# Changes to an antibody Fv modelled against an Undibacterium response regulator domain

Target sequence: MGNTSTWIAVIDHDAATREALVTLLGTMEWKALSFSSGYLFIDSLRFTQPDCIILDLHMPYMSGFTIMSKLGQLAKKIPVIVLTRHELTEDFKQACLSSAVAILQKPIDEQALNTAIKKALNKKLASFSASRLAI

Starting Fv: VH: EVKLVESGGGLVKLGGSLKLSCAASGFTFNFDLDSWVRQTPEKRLELVAAIFNFTGKIYYPDTVKGLFTISRDNAKNTLYLQMSRLKSEDTALYYCTRTNYNTPDDSLTTYWGQGTSVTVSS VL: DIVLTQSTSSLSASLGDRVTITCRASQDISDFLSWYQQRPDGTVKLLIYYASRLASGVPSRFSGSGSGTDYSLTITNLEQEDIATYFCQQGFGNPPFTFGGGTKLEIK

Folding the sequences together gives this model.
């Protein structure tokens, strides 16, 4: 059953970037589905939830910050990896890290991406375990 | 031009079974989210089954859980709804809907068929 | 279950008019609201998703607005083809994702 396999959502408005990321993730043996906008991704959450989100912050219509805020309003505890072209100032890092598990600067280094995914999936696993202990 | 055509409806006795089909034509890509929506004689709409195709995750409301089964045949571009132990409240016009999340214009696209009528008689 | 109430079950308007159809949710649904058009021949079309986003191919004379519990569909420059019944649907949180009772629009 493919229903329970780990999968990654890729959210980026640029079609070439989305395709390249899904292909790259496939070579790392990660299952991925891409979304061209935050609206489409948010709609998909009605029926399914990814194990990790790779998210471009700077998109038209609905920014990556808005998507992360909406996830909080929905109480979705999905680890987020942020992609950005901006230089990582301390203020920018603090704004992102309250909501994301990692921040990667474009152009993306393949090994940095794989490390961030493994960290995100381990953090999801640790958070799930902590929830069970608290109950 | 994408077209969805439902079939398999008709008159069925109380407690009977039917299998509805939804054939898609006019495209070559897979749909991401598929569903069945029914409209009762009172004109009320109810989602009765959905499947998110990437994961295979399926939803049924409690009213039909264990009685209805949604499935796909990707080779035939066909969506199915198997209905069992039909009750009078299952009388409705049954629509299939099929959604693509990766459209070129960055908008949601959801297609609906024309509907197929199911009448459950005592 | 989240109940959607469309308080007006039918309305009449003239060609060229501006009409507004409302949908009230029994709880905050955080803009997870869609609008559908069902024509008299039974064909159904998605108009609006996420409260205010136009679906693909929908004319700009349709618009959606609202937040929280109160949402509206507005149609400007009403045309003959707009004779239909309009339904809202919420998609908030967990199923069931319920529909409003519908508002039938007639053009006199």
């Amino acid at each position: 059953m493919g229903n329970t396999s780990t999968w990654i959502a890729v959210i980026d408005h640029d079609a070439a970037t989305r395709e390249a990321l899904v292909t790259l993730l496939g070579t790392m043996e990660w299952k991925a589905l891409s979304f061209s906008s935050g609206y489409l991704f948010i709609d998909s959450l009605r029926f399914t939830q990814p194990d990790c989100i790779i998210l471009d912050l700077h998109m038209p219509y609905m920014s990556g910050f808005t998507i992360m805020s909406k996830l909080g309003q929905l109480a979705k505890k999905i680890p987020v990896i942020v992609l950005t072209r901006h230089e990582l100032t301390e203020d920018f890092k603090q704004a992102c890290l309250s909501s994301a598990v990692a921040i990667l600067q474009k152009p993306i280094d393949e090994q940095a991406l794989n490390t961030a995914i493994k960290k995100a999936l381990n953090k999801k696993l640790a958070s799930f375990s902590a929830s069970r202990l608290a109950i | 031009e994408v077209k969805l055509v439902e079939s398999g409806g008709g008159l069925v006795k109380l407690g009977g079974s039917l299998k509805l089909s939804c054939a898609a034509s006019g495209f070559t890509f897979n749909f991401d989210l598929d569903s069945w929506v029914r409209q009762t004689p009172e004109k009320r709409l109810e989602l009765v089954a959905a499947i998110f195709n990437f994961t295979g995750k399926i939803y049924y409301p409690d009213t039909v859980k264990g009685l209805f089964t949604i499935s796909r045949d990707n080779a035939k571009n066909t969506l199915y709804l198997q209905m069992s132990r039909l009750k009078s409240e299952d009388t409705a016009l049954y629509y299939c809907t099929r959604t693509n999340y990766n459209t070129p214009d960055d908008s949601l696209t959801t297609y609906w068929g024309q509907g197929t009528s199911v009448t459950v008689s005592s | 279950d989240i109940v959607l109430t469309q308080s007006t079950s039918s309305l009449s308007a003239s060609l060229g008019d501006r009409v507004t159809i409302t949908c009230r949710a029994s709880q905050d649904i955080s803009d997870f609201l869609s609008w559908y058009q069902q024509r008299p021949d039974g064909t159904v079309k998605l108009l609006i998703y996420y409260a205010s986003r136009l679906a693909s191919g929908v004319p700009s004379r349709f618009s959606g607005s609202g937040s929280g519990t109160d949402y509206s569909l507005t149609i400007t420059n009403l045309e003959q083809e707009d004779i239909a019944t309009y339904f809202c649907q919420q998609g908030f949180g967990n199923p069931p994702f319920t529909f409003g009772g519908g508002t039938k629009l007639e053009i006199k």

The target was a response regulatory domain-containing protein from Undibacterium, possibly just one domain of it. The site centred on the helix bearing Y39, L40, D43, R46 and F47, flanked by strand residues W7 and L33 and helical K70 and L74.

All structures, and all gains, losses and ties, were computed rather than measured. Numbering is sequential along each chain, and residues without a heavy-chain or light-chain label belong to the target.

## Heavy-chain F54M and S107I

Heavy-chain F54 (CDR-H2) lay against W7, K31, A32 and L33, its backbone hydrogen-bonding to K31, while heavy-chain S107 (CDR-H3) grazed L40. Predicted binding was weaker with F54M and S107I, so the starting design remained the parent sequence. Isoleucine added no contact, and methionine lost K31 and A32, perhaps covering that edge less well.

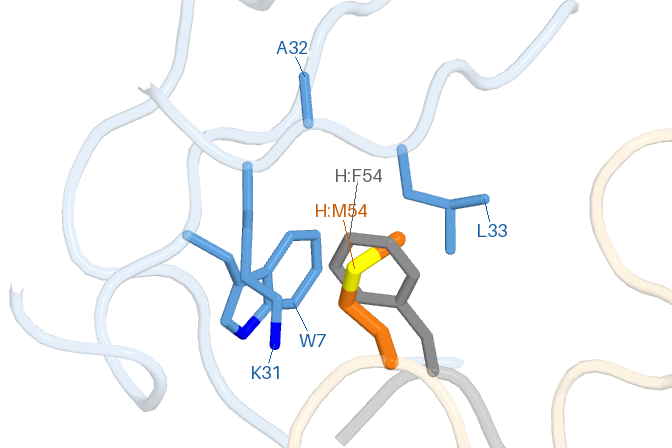
Heavy-chain F54M beside W7, K31, A32 and L33, with the old side chain gray, the new one orange and target residues blue. Throughout, dashed lines are the polar contacts of just the one model drawn; the text follows the consensus of the predictions, so the two can differ.

## Heavy-chain L33I and D106S

Heavy-chain L33 (CDR-H1) touched F47, and heavy-chain D106 (CDR-H3) hydrogen-bonded to S36. Together, L33I and D106S were computed to be favorable and entered the parent sequence. Both contacts survived, while heavy-chain F31 gained F35 and heavy-chain F52 gained W7. The neighbouring aromatics may have settled more closely.

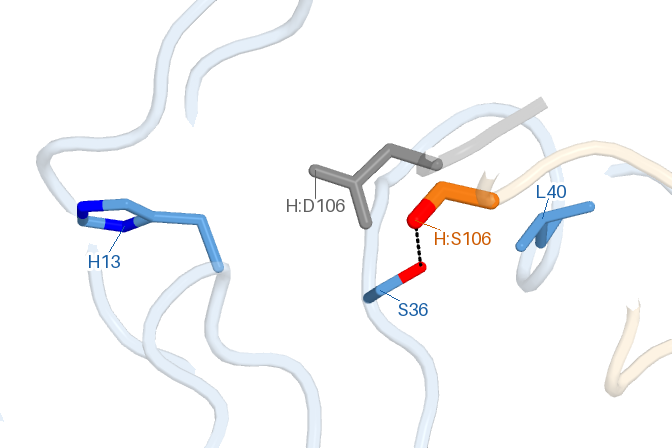
Heavy-chain D106S near H13, S36 and L40.

## Heavy-chain Y101Q and light-chain R53F

Heavy-chain Y101 (CDR-H3) contacted L40, D43 and S44 and hydrogen-bonded to D43; light-chain R53 (CDR-L2) rested on Y39. With both replaced, the mutant was far less likely to bind, by the model, and was discarded. It could not be placed reliably on the target. Losing tyrosine's broad ring against the helix was a plausible cause, although neither change was tested alone.

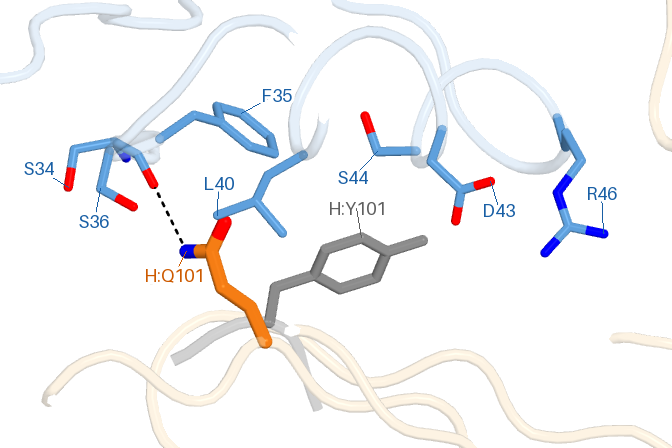
Heavy-chain Y101Q near F35, L40, D43 and S44.

## Light-chain S30K and R53Q

Light-chain S30 (CDR-L1) only brushed K70 and Q73, while light-chain R53 contacted Y39. Predicted binding was stronger with S30K and R53Q, and both were carried forward. Lysine reached L74, glutamine kept Y39, and light-chain Y50 exchanged contact with M62 for K70. Lysine's long aliphatic stem may have helped cover the leucine.

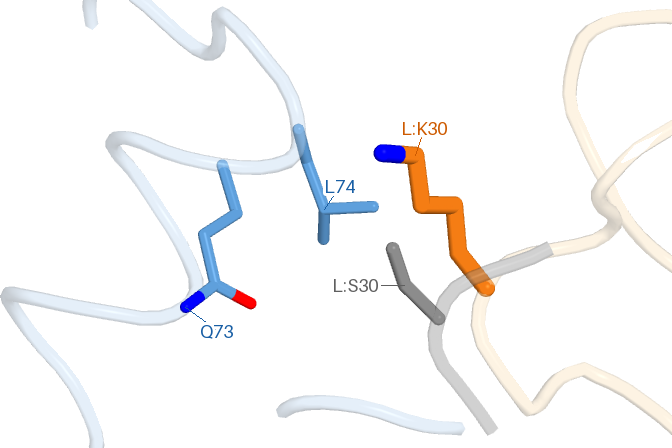
Light-chain S30K beside Q73 and L74.

## Light-chain F32Y and F97I

Light-chain F32 (CDR-L1) sat against I42, R46 and L74, and light-chain F97 (CDR-L3) against R46 and F47. F32Y with F97I was computed to be unfavorable and was dropped. Tyrosine added D43 contact and a hydrogen bond to the I42 backbone, but isoleucine lost R46. Heavy-chain Y59 also left F47, and heavy-chain Y101 left L40. Lost packing probably outweighed new hydrogen bonding.

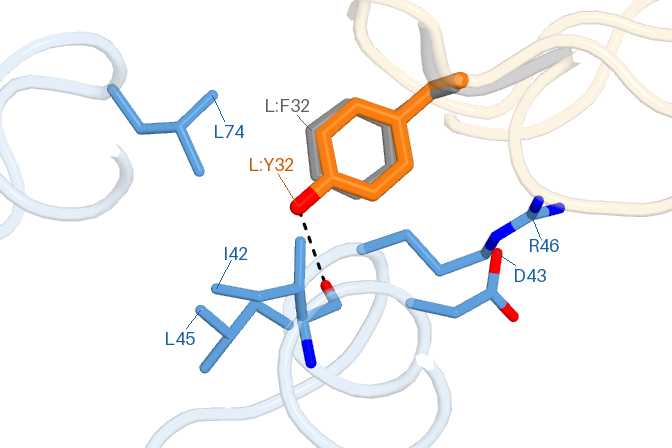
Light-chain F32Y among I42, D43, R46 and L74.

## Heavy-chain F54L and T110E

Heavy-chain F54 now touched W7, K31 and L33, with its backbone bond to K31; heavy-chain T110 (CDR-H3) had no consistent contact. The F54L/T110E mutant was more likely to bind, by the model, and became the parent sequence. Glutamate stayed off the target, and leucine contacted W7, K31 and A32 without the bond. Heavy-chain F52 gained F47 and heavy-chain K57 hydrogen-bonded to the F47 backbone, although heavy-chain F31 left L33 and F35. The smaller leucine may have let CDR-H2 sit better.

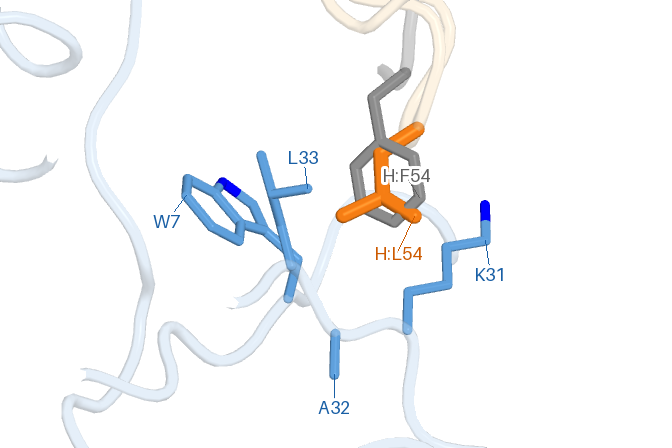
Heavy-chain F54L beside W7, K31, A32 and L33.

## Heavy-chain T99I and light-chain N94R

Neither heavy-chain T99 (CDR-H3) nor light-chain N94 (CDR-L3) touched the target consistently. T99I with N94R left predicted binding about the same, and the parent sequence stood. Arginine found no partner. Isoleucine reached F47 and CDR-H3 gained hydrogen bonds to R18 and S36, but heavy-chain F52, K57 and Y59 lost F47, suggesting an even trade.

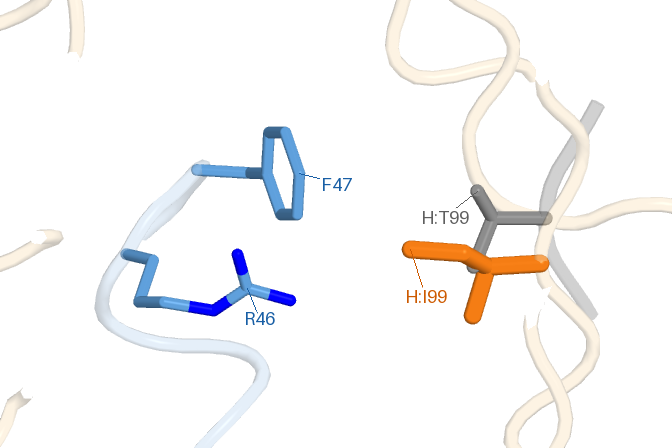
Heavy-chain T99I near R46 and F47.

## Heavy-chain N102G and light-chain N94R

Heavy-chain N102 (CDR-H3) skimmed R18 and S34, while light-chain N94 had no regular partner. N102G with N94R was computed to be neutral and was not retained. Glycine still grazed S34, arginine remained free, and heavy-chain Y59 replaced heavy-chain K57 in bonding to the F47 backbone. Both asparagines appeared dispensable.

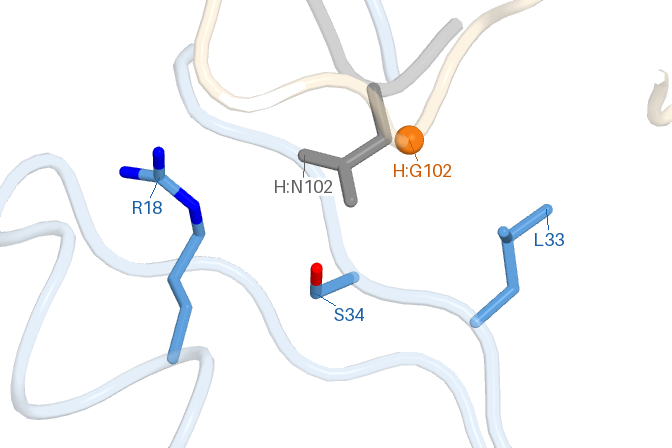
Heavy-chain N102G near R18, L33 and S34.

## Heavy-chain F29S and T99I

Heavy-chain F29 (CDR-H1) and heavy-chain T99 both lacked lasting target contacts. Changing them to serine and isoleucine made little predicted difference, leaving the parent sequence in place. Serine touched nothing consistently. Isoleucine again met F47 as heavy-chain F52, K57 and Y59 withdrew, apparently redistributing contact without improving it.

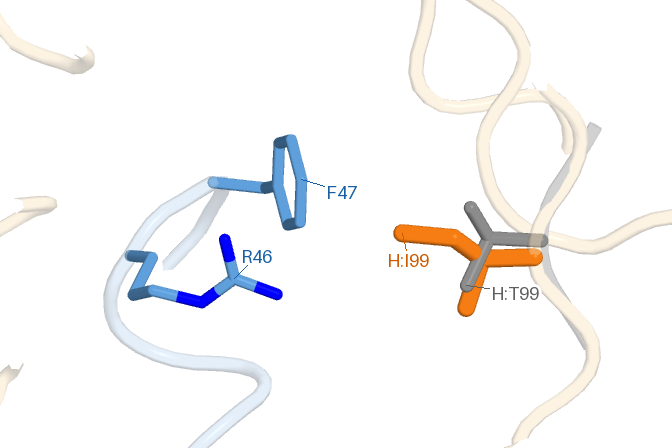
Heavy-chain T99I beside R46 and F47.

## Heavy-chain F52P and light-chain G91R

Heavy-chain F52 (CDR-H2) spanned W7, L33, F47 and T48; light-chain G91 (CDR-L3) scarcely met R46. Predicted binding was weaker for F52P with G91R, and neither was kept. The Fv shifted, with proline only brushing F47. Arginine formed a salt bridge with D43 but pressed against the like-charged R46. Either that repulsion or the missing ring could have been responsible.

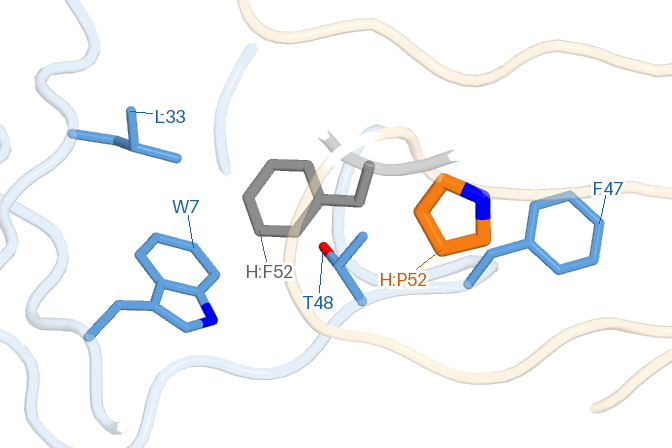
Heavy-chain F52P near W7, L33, F47 and T48.

## Heavy-chain F52R and L108A

Heavy-chain F52 covered the largely hydrophobic patch between W7 and F47, and heavy-chain L108 (CDR-H3) leaned on L40. F52R with L108A was computed to be strongly unfavorable and was rejected. No dependable arrangement of the complex emerged. Putting a charge on that patch while shortening the partner of L40 probably undermined both hydrophobic contacts.

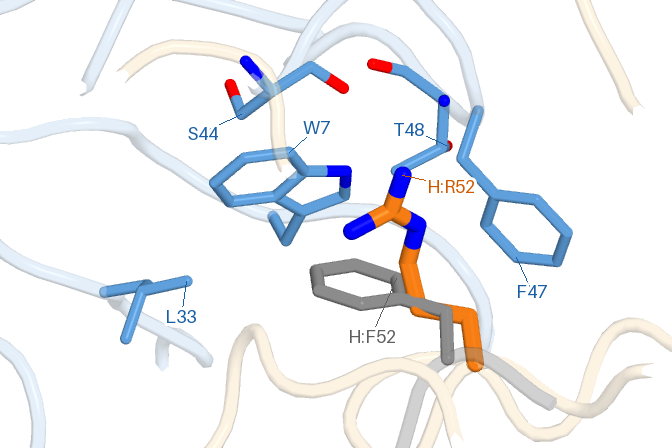
Heavy-chain F52R, laid onto the parent's pose, near W7, L33, F47 and T48.

## Heavy-chain A50E and light-chain K30F

Heavy-chain A50 (CDR-H2) touched F47, and light-chain K30 touched L74. The A50E/K30F mutant was less likely to bind, by the model, and was set aside. Both positions kept their partners, but heavy-chain F52, K57 and Y59 lost F47 while heavy-chain Y101 gained it. Similar losses occurred in neutral mutants, so the cost may instead have come from placing a carboxylate against the F47 ring.

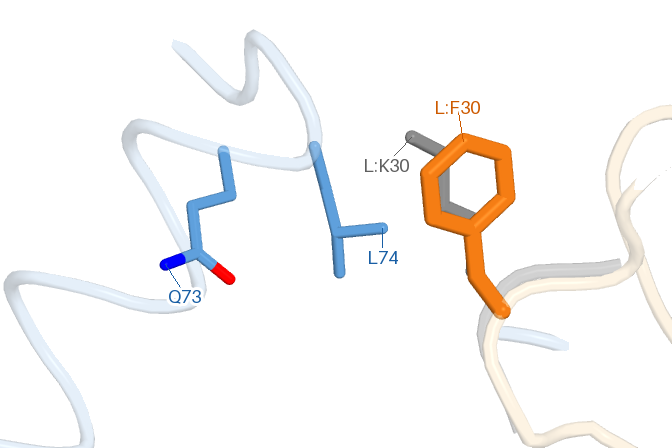
Light-chain K30F beside Q73 and L74.

## Heavy-chain I33L and F52D

Heavy-chain I33 contacted F47, and heavy-chain F52 bridged W7, L33, F47 and T48. Predicted binding was weaker with I33L and F52D, so the parent sequence was kept. The restored leucine held F47, but aspartate merely grazed T48. A short, charged side chain seemed poorly suited to this nonpolar surface.

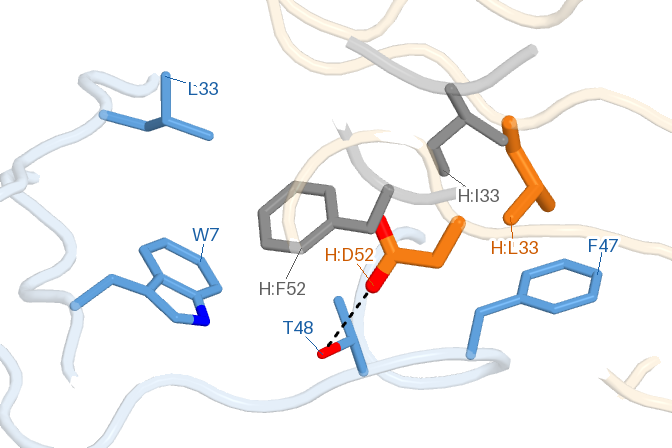
Heavy-chain F52D and I33L near W7, L33, F47 and T48.

## Heavy-chain T99I and N102G

Heavy-chain T99 made no stable contact, and heavy-chain N102 lightly touched R18 and S34. Combining T99I and N102G was computed to be neutral, and neither was adopted. Glycine lost its faint contacts, and isoleucine gained F47 as heavy-chain F52 and K57 left it, again suggesting an exchange.

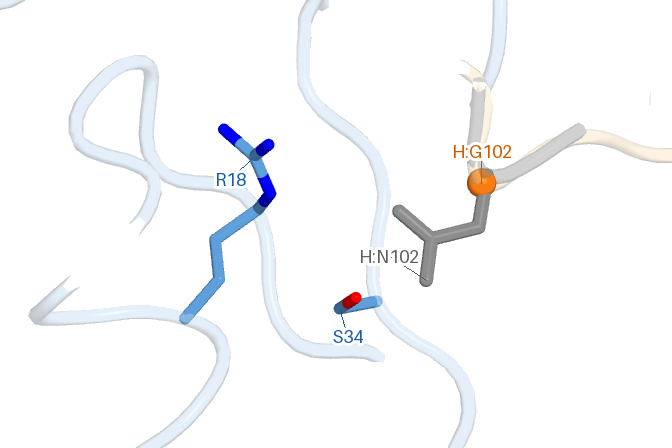
Heavy-chain N102G near R18 and S34.

## Heavy-chain F52Y and L108A

Heavy-chain F52 lay across W7, L33, F47 and T48, with heavy-chain L108 against L40. Predicted binding was far weaker with F52Y and L108A, which were not retained. Tyrosine kept only F47, and alanine hardly reached L40. The hydroxyl may have fitted poorly, but both L108A mutants fared worse than those carrying F52P or F52D, which also implicated the lost leucine.

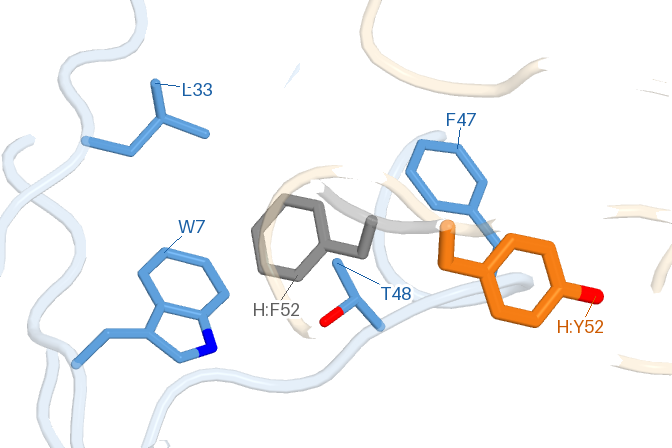
Heavy-chain F52Y near W7, L33, F47 and T48.

## The resulting design and the target's preferences

The best design carried heavy-chain L33I, F54L, D106S and T110E with light-chain S30K and R53Q. Its predicted binding was far stronger than the starting design's, with a confidently modelled interface.

Final Fv: VH: EVKLVESGGGLVKLGGSLKLSCAASGFTFNFDIDSWVRQTPEKRLELVAAIFNLTGKIYYPDTVKGLFTISRDNAKNTLYLQMSRLKSEDTALYYCTRTNYNTPDSSLTEYWGQGTSVTVSS VL: DIVLTQSTSSLSASLGDRVTITCRASQDIKDFLSWYQQRPDGTVKLLIYYASQLASGVPSRFSGSGSGTDYSLTITNLEQEDIATYFCQQGFGNPPFTFGGGTKLEIK

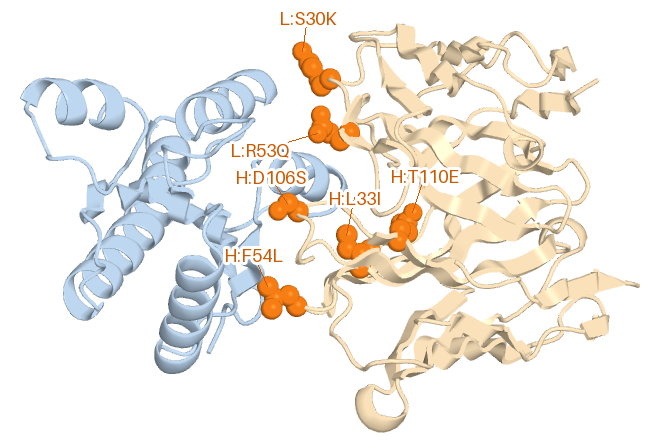
The final complex, with the target pale blue, the binder pale orange and side chains differing from the start as orange spheres.

Because changes came in pairs, individual preferences remained inferences. The predictions favored nonpolar cover from W7 to F47: heavy-chain F52 across the patch, L54 at its edge, and I33 and a small A50 against F47. Along the helix, they favored heavy-chain Y101 for packing and a hydrogen bond to D43, heavy-chain L108 against L40, and light-chain phenylalanines 32 and 97 around R46. Polar residues suited the rim, with heavy-chain S106 at S36, light-chain K30 at L74 and light-chain Q53 at Y39.

The predictions disfavored replacing heavy-chain F52 or Y101, shortening heavy-chain L108, placing charge against F47, and bringing arginine close to R46. Additional hydrogen bonds or a salt bridge did not rescue mutants that gave up hydrophobic packing.